# Designing a nanobody against NADH dehydrogenase [ubiquinone] 1 alpha subcomplex subunit 2

The target, from Obtectomera: MSVRLGGALKELRIHLCQTSKQSAGVREFIQKNYVNIKKENPNFPILIRECSGIQPRVWARYDKGVESSTPLTNLGANDVLSAIKQLIK

The starting nanobody, numbered sequentially along its chain: QVQLVESGGGLVQAGGSLKVSCAASGRTISDYSMAWFRQAPGKEREFVSGINYRGNTDYADSVKGRFTISRDNTKNTVSLQMDSLKPEDTAVYYCAARRRFIVPYLFPDEVQYWGQGTQVTVSS

Predicted structure:
Amino acid sequence: MSVRLGGALKELRIHLCQTSKQSAGVREFIQKNYVNIKKENPNFPILIRECSGIQPRVWARYDKGVESSTPLTNLGANDVLSAIKQLIK
Amino acid sequence: QVQLVESGGGLVQAGGSLKVSCAASGRTISDYSMAWFRQAPGKEREFVSGINYRGNTDYADSVKGRFTISRDNTKNTVSLQMDSLKPEDTAVYYCAARRRFIVPYLFPDEVQYWGQGTQVTVSS
């Protein structure tokens, strides 16, 4: 499974809780995919922050400071991947 | 504000064992993911083993089954037990720390603090 980052997309930020049920799919997504995505995109900034009690969300920053985000709450790992792919386009 | 000091390096014969240790100061390592990297002359610094804040571990394929990473949060240390050493394990070994993360594998650009390194030389 390949995820190509770059072009107009300049940065991804992912926030999640280490323990909550609401972040379980995001944790699974990261555990399964992060290393491969990082290896495929070594110069692309992926900023992951684990904070107690937060609802998970992904933020994308594009050219000219434009930002978008989408909640990841209660999504399964495959749906998390899909949500991120929508931000990549 | 985290200082990392490696120790325990030295000369060892192939097939032998050696343990390197990393003492941390400034902050407790309990909130950090820790790793060992190594760098042989003329080569890029490479990931050897990691242990995250929850105790989950990862190892480079080249050392899996021979090396064991461990942490002791009360002594503020991380250690790497290296068994069945080979000449290709010869390198400077660096302790590394980053803000806690659920993936125990670390990339060099994620490292917040590096140690000074300790030399391990494996002779045939």

All structures and effects on binding described here come from computer prediction, and none from laboratory measurement.

## The surface around target I30 and E50

The first design makes the mutation I102D in the binder's CDR3. I102 packs against target R27, I30, Q31 and E50, and its backbone hydrogen-bonds to E50. Engineered into the parent sequence, I102D is predicted to loosen binding greatly. No reliable pose emerges. Aspartate probably fits poorly because it puts a negative charge beside the target's nonpolar I30 and acidic E50.

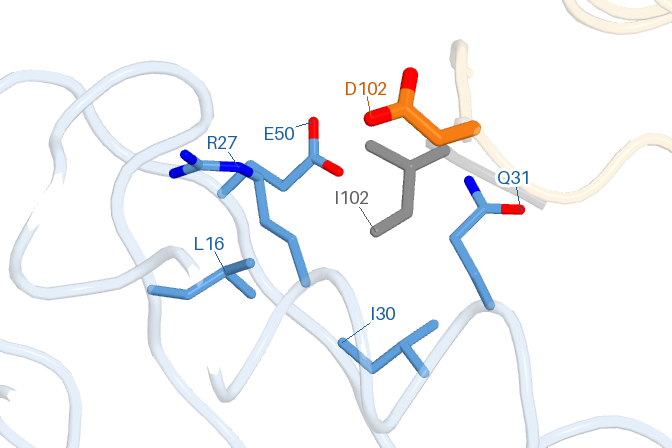
I102D beside target R27, I30, Q31 and E50, with the old side chain in gray, the new one in orange and target residues in blue. Dashes in these pictures mark polar contacts in a single prediction; some don't hold up in repeat predictions, and the text doesn't count them.

The next design combines R54H in CDR2 with R99E and I102G in CDR3. R54 grazes target Q18, R99 lies near the like-charged target R49, and I102 rests on the patch around I30. Predicted binding is severely impaired, and the pose is uncertain. Glycine removes the packing side chain at 102, which may outweigh any relief of repulsion at 99, although the effects cannot be separated.

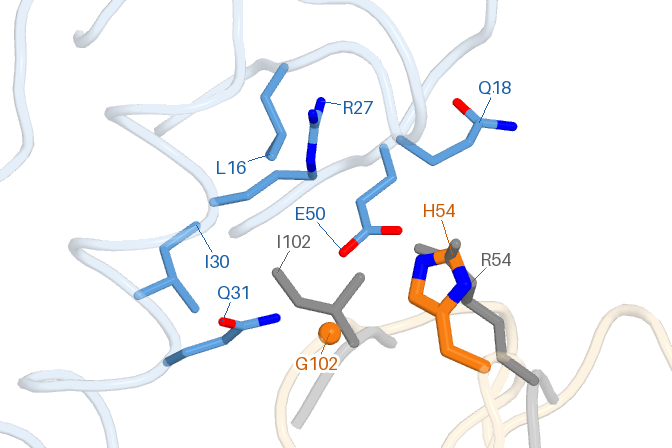
I102G and R54H with target Q18, R27, I30, Q31 and E50.

## CDR3 along target Y34 to K39

R100L and Y105R are made together in CDR3. R100 only brushes target Q18 and E50, while Y105 packs on the helical target residue V35. Versus the parent sequence, the pair is predicted to bind far worse. L100 now packs on E50, but R105 leaves V35 and sits near the positive target K39, and binder I102 loses target R27. Trading nonpolar contact for charge repulsion may contribute.

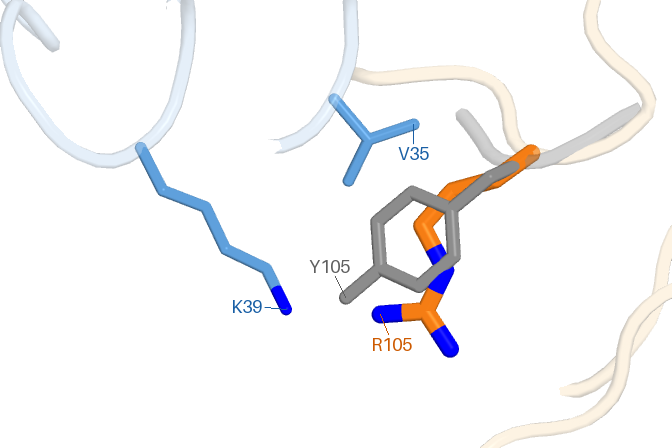
Y105R beside target V35 and K39.

Y105E replaces the same tyrosine, and its ring against target V35, with an acid. Where this mutation is made, computed affinity falls sharply. E105 hardly reaches V35 or target K39, and binder F107 also loses V35. A charge complementary to K39 appears to be poor compensation for the lost packing.

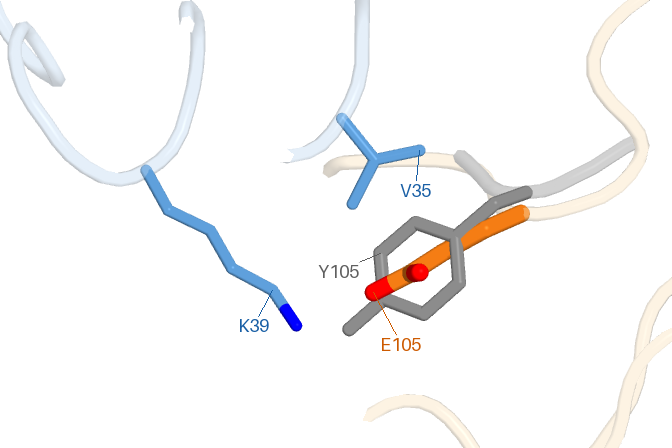
Y105E beside target V35 and K39.

Another design joins Y53R in CDR2 to R98V and F107L in CDR3. Y53 hydrogen-bonds to target E50, R98 has no steady partner, and F107 lies across target Y34, V35, K38 and K39. The binder bearing these mutations is expected to engage the target much less tightly than the parent sequence. It has no dependable pose. Leucine may cover less of the helix than phenylalanine does, but the other mutations could also be responsible.

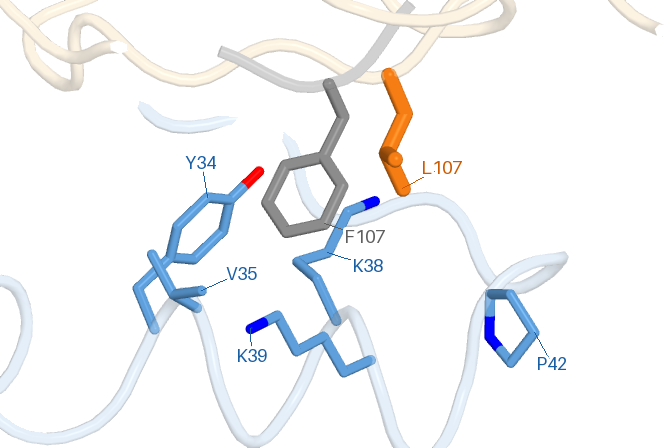
F107L with target Y34, V35, K38, K39 and P42.

R100L and Y105R now return with E110D. In the parent sequence, R100 skims target Q18 and E50, Y105 rests on V35, and E110 both packs on and hydrogen-bonds to Y34. In the prediction, this variant looks like a better binder, and it becomes the parent sequence.

D110 keeps both interactions with target Y34, L100 packs on Q18 and E50, and R105 packs on V35 while remaining near K39. Binder R98 gains a hydrogen bond to the target I48 backbone and Y53 gains packing on E50, although I102 loses R27 and binder R54 approaches that like charge. Only E110D separates this design from the earlier pair, so it makes the difference in this background. The shorter acid may let CDR3 seat more favorably.

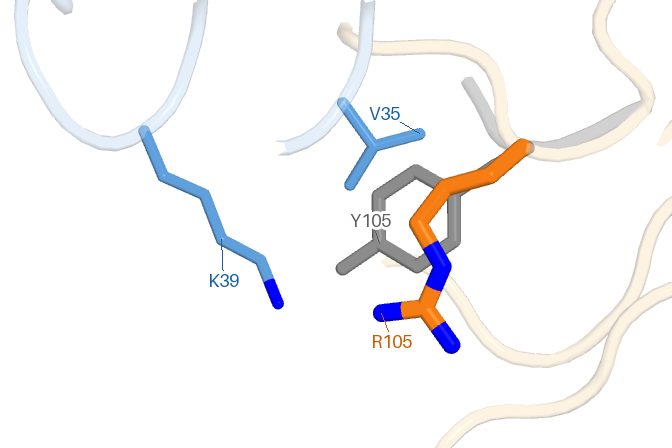
Y105R, made here with R100L and E110D, beside target V35 and K39.

## CDR2 and the middle of CDR3

L100Y, V103N and D109E alter CDR3 together. L100 packs on target Q18 and E50, V103 packs on I30 and Y34, and D109 forms a salt bridge with K38. Engineered into the parent sequence, these mutations greatly loosen predicted binding. No pose can be trusted. A polar amide against I30 and Y34 is one plausible cost, as are a bulky ring at 100 and a longer acid at 109.

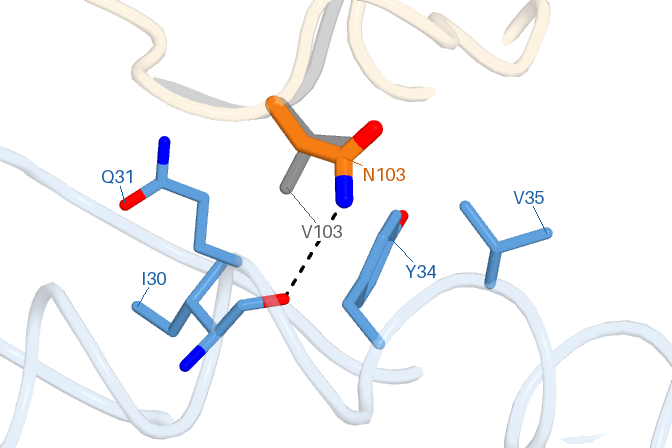
V103N with target I30, Q31, Y34 and V35.

The following design pairs Y53H and N56W in CDR2 with I102T. Y53 packs on target Q18 and E50 and hydrogen-bonds to E50, N56 just reaches Q31, and I102 packs on I30 and Q31, with its backbone bonded to E50. Modelled binding is heavily impaired, with no settled pose. Threonine keeps isoleucine's branching but is smaller and more polar, which may suit I30 poorly. The CDR2 mutations could contribute too.

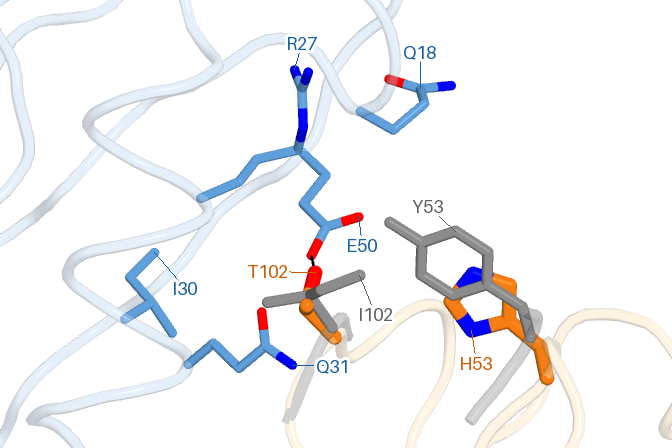
I102T and Y53H with target Q18, R27, I30, Q31 and E50.

V103A trims the binder side chain that packs on target I30 and Y34. Versus the parent sequence, V103A is predicted to bind better, and it is carried forward. Alanine retains Y34 and gives up I30, while neighboring I102 regains packing on target R27 and E50, and binder N56 hydrogen-bonds to Q31. A smaller side chain probably lets its neighbors settle closer to the target.

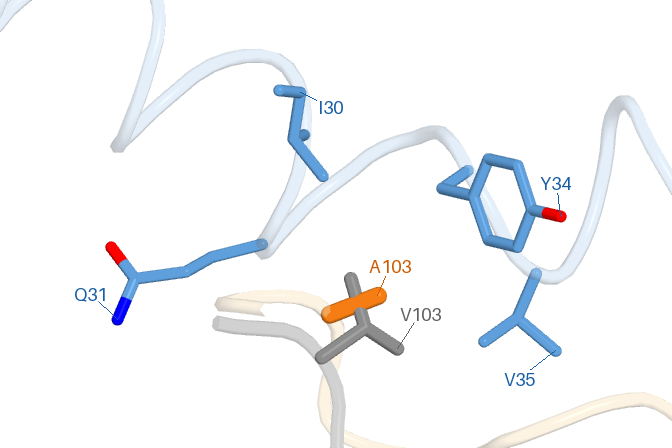
V103A with target I30, Q31, Y34 and V35.

## Target Y34 and its surroundings

D110E restores the longer acid where the binder's aspartate packs on and hydrogen-bonds to target Y34. With this mutation, predicted affinity drops steeply. Glutamate makes the same contacts, but binder F107 no longer packs on Y34. The extra methylene seems to disturb the arrangement around that ring, in agreement with the earlier comparison at 110.

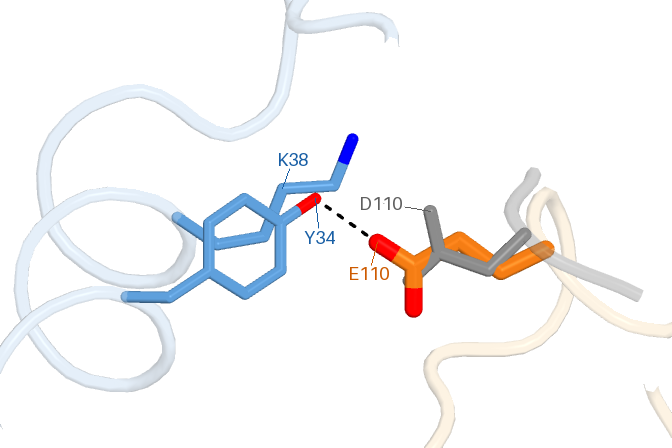
D110E with target Y34 and K38.

F101L and F107Q replace both CDR3 phenylalanines. F101 packs on target Y34 and the strand residue I48, while F107 spans Y34, V35, K38 and K39. The binder bearing both mutations is predicted to engage the target far less tightly, and its placement is uncertain. Leucine remains hydrophobic, whereas glutamine is a polar substitute for a broad nonpolar face, making F107Q the likelier cause on chemical grounds.

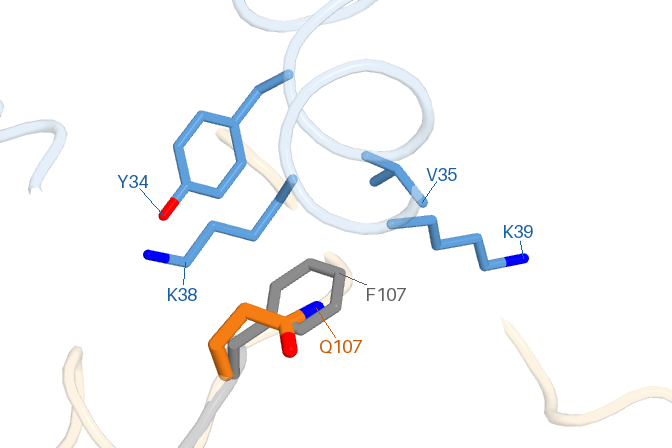
F107Q, laid onto the parent sequence's pose, with target Y34, V35, K38 and K39.

R98Q, A103G and F107H come next. R98 hydrogen-bonds to the target I48 backbone, A103 touches Y34, and F107 covers the helix from Y34 to K39. This variant looks like a much worse binder in the model, which finds no convincing pose. Glutamine has less reach, glycine removes the methyl group against Y34, and histidine is more polar than phenylalanine. Any of these could matter.

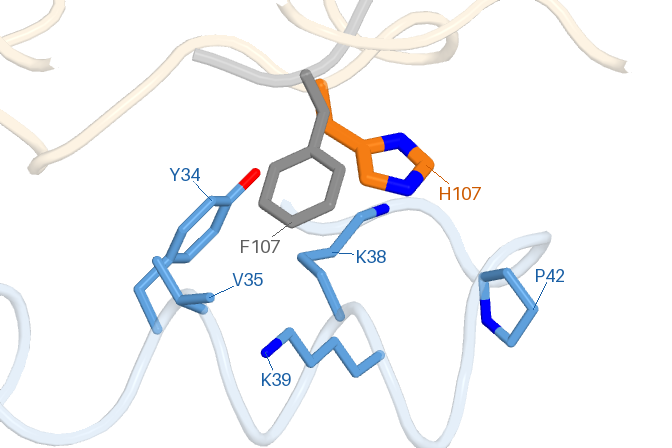
F107H with target Y34, V35, K38, K39 and P42.

N56T in CDR2 accompanies P108E in CDR3. N56 hydrogen-bonds to target Q31, and P108 makes no lasting contact. Engineered into the parent sequence, the pair tightens predicted binding, and both mutations are kept. Neither new residue touches the target steadily, so the contacts do not explain the gain, and neither mutation can be credited alone.

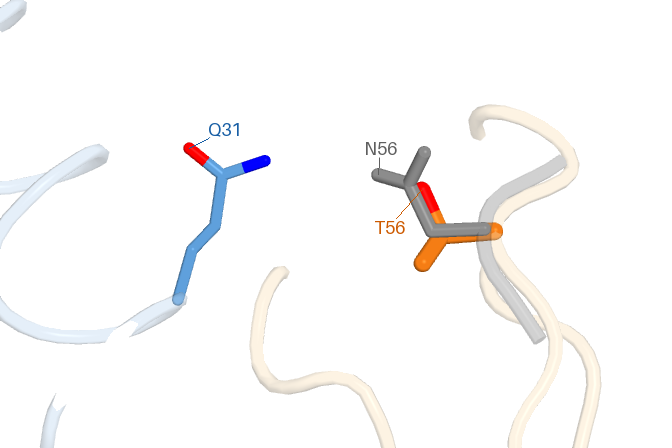
N56T beside target Q31.

F101L is now made by itself, removing the ring that packs on target Y34 and I48. Predicted binding is essentially unchanged, and the parent sequence keeps F101. Leucine holds I48 but loses Y34, and binder I102 loses its packing on target E50. A nonpolar contact with I48 may be enough here, which strengthens the suspicion that F107Q drove the earlier loss.

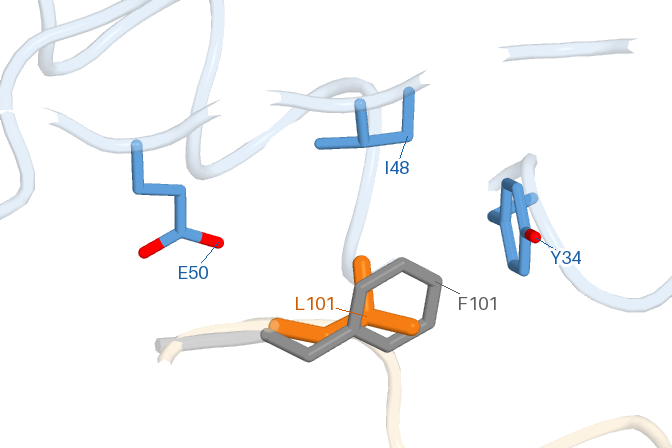
F101L with target Y34, I48 and E50.

## From target K39 across to Q18

F107Y and D109W change the binder residues around target K38. F107 packs on that lysine and on Y34, V35 and K39, while D109 supplies the salt bridge. Versus the parent sequence, the pair is expected to bind far worse. No credible pose results. Tryptophan cannot form the salt bridge and tyrosine adds a hydroxyl that needs room, so either may be at fault.

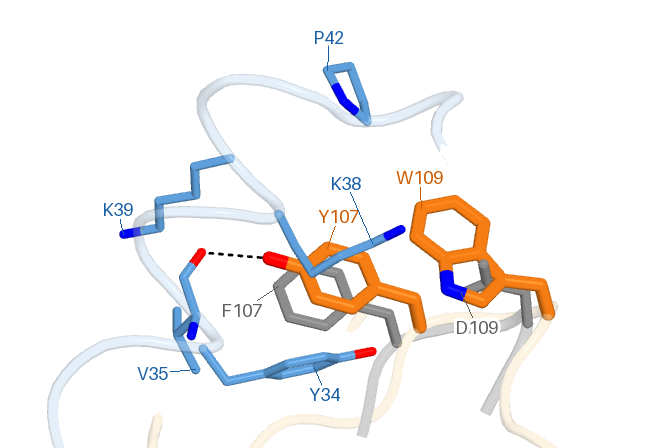
F107Y and D109W with target Y34, V35, K38, K39 and P42.

R105L replaces the arginine that packs on target V35 near the like charge of K39. Where R105L is made, computed affinity declines. Leucine finds no steady contact, and binder P104 loses its packing on target Q31. As with glutamate, keeping hold of V35 appears to matter more than avoiding repulsion from K39.

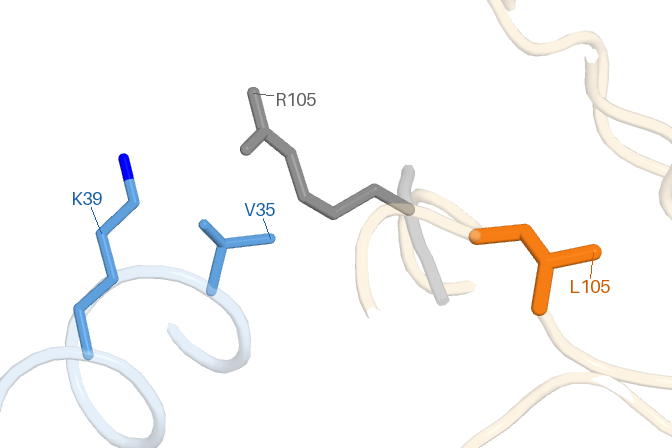
R105L beside target V35 and K39.

R54D is combined with the reversions L100R and R105Y. R54 hydrogen-bonds to the target Q18 backbone and lies near R27, L100 packs on Q18 and E50, and R105 rests on V35. The binder bearing this set is predicted to engage the target much less tightly, with no well-defined pose. Aspartate might complement R27, but it cannot donate arginine's hydrogen bond. The reversions may also cost packing.

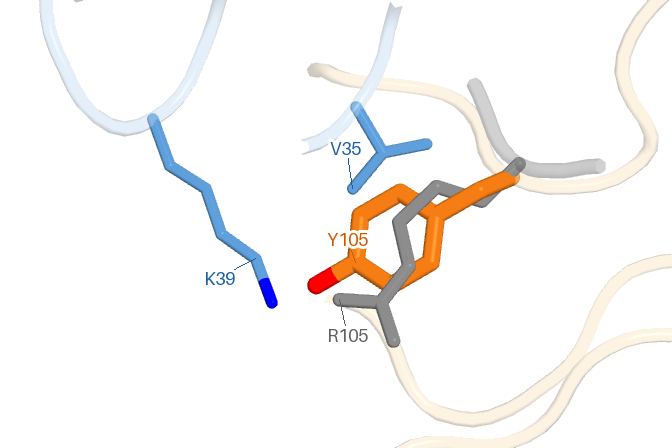
R105Y beside target V35 and K39.

Y53F, F101L and F107L form another design. Y53 packs on target Q18 and E50 and hydrogen-bonds to E50, F101 touches Y34 and I48, and F107 lies along the Y34 to K39 helix. By prediction, this variant looks like a far worse binder, and its pose is unresolved. Since F101L alone is tolerated, suspicion falls on the missing hydroxyl at 53, the missing ring at 107, or the combination.

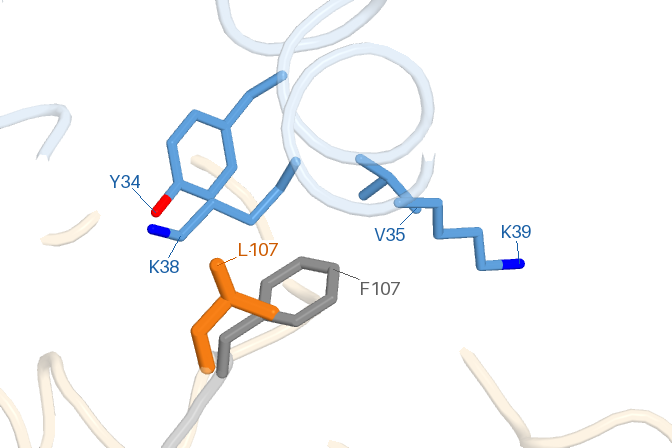
F107L, laid onto the parent sequence's pose, with target Y34, V35, K38 and K39.

I102F, A103F and R105F introduce aromatic rings along CDR3. I102 fits against target R27, I30, Q31 and E50, A103 against Y34, and R105 against V35. Engineered into the parent sequence, these mutations loosen predicted binding drastically, leaving no reliable pose. Crowding is a reasonable inference, especially at 103, where even valine does less well than alanine.

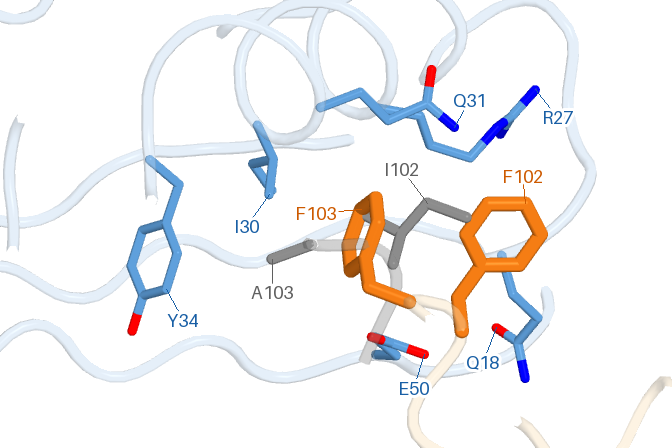
I102F and A103F with target Q18, R27, I30, Q31, Y34 and E50.

## The interface as a whole

The best design carries N56T, R100L, V103A, Y105R, P108E and E110D. It is predicted to bind far better than the starting nanobody, and its interface is modelled with confidence.

Its sequence: QVQLVESGGGLVQAGGSLKVSCAASGRTISDYSMAWFRQAPGKEREFVSGINYRGTTDYADSVKGRFTISRDNTKNTVSLQMDSLKPEDTAVYYCAARRLFIAPRLFEDDVQYWGQGTQVTVSS

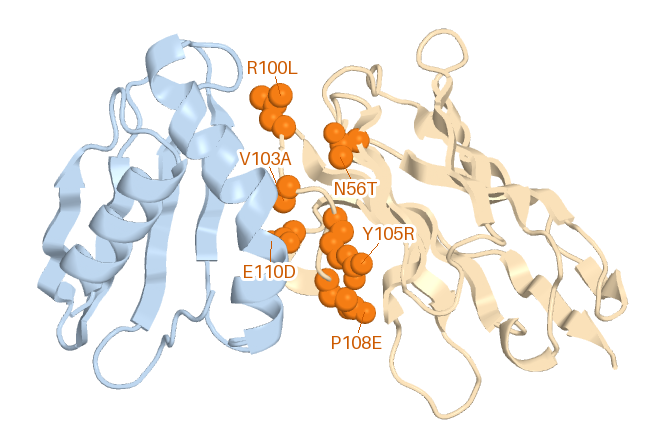
The final complex, with the target in pale blue, the binder in pale orange and side chains that differ from the start as orange spheres.

The predictions favor a CDR3 that lays closely fitted nonpolar side chains on the target's helical surface. Isoleucine at binder position 102 covers target R27, I30, Q31 and E50, with alanine beside it at 103. Phenylalanine at 107 spans target Y34, V35, K38 and K39. Every design replacing I102 or F107 fares much worse, though only I102D tests such a change alone. Position 101 accepts phenylalanine or leucine against target I48, and 105 seems to need a side chain that stays on V35, as arginine does in the best design.

Among the polar contacts, the clearest predicted preference is for aspartate over glutamate at binder position 110, against target Y34. The favored design also keeps the salt bridge from D109 to target K38 and hydrogen bonds from Y53 to E50, R54 to the Q18 backbone and R98 to the I48 backbone. L100 packs on target Q18 and E50. These last positions are changed only in combinations, so their individual worth is less certain.

The predictions argue against an acid at 102 or 105, extra bulk at 103 and extra length at 110. They also caution against removing a nearby like charge at the expense of packing.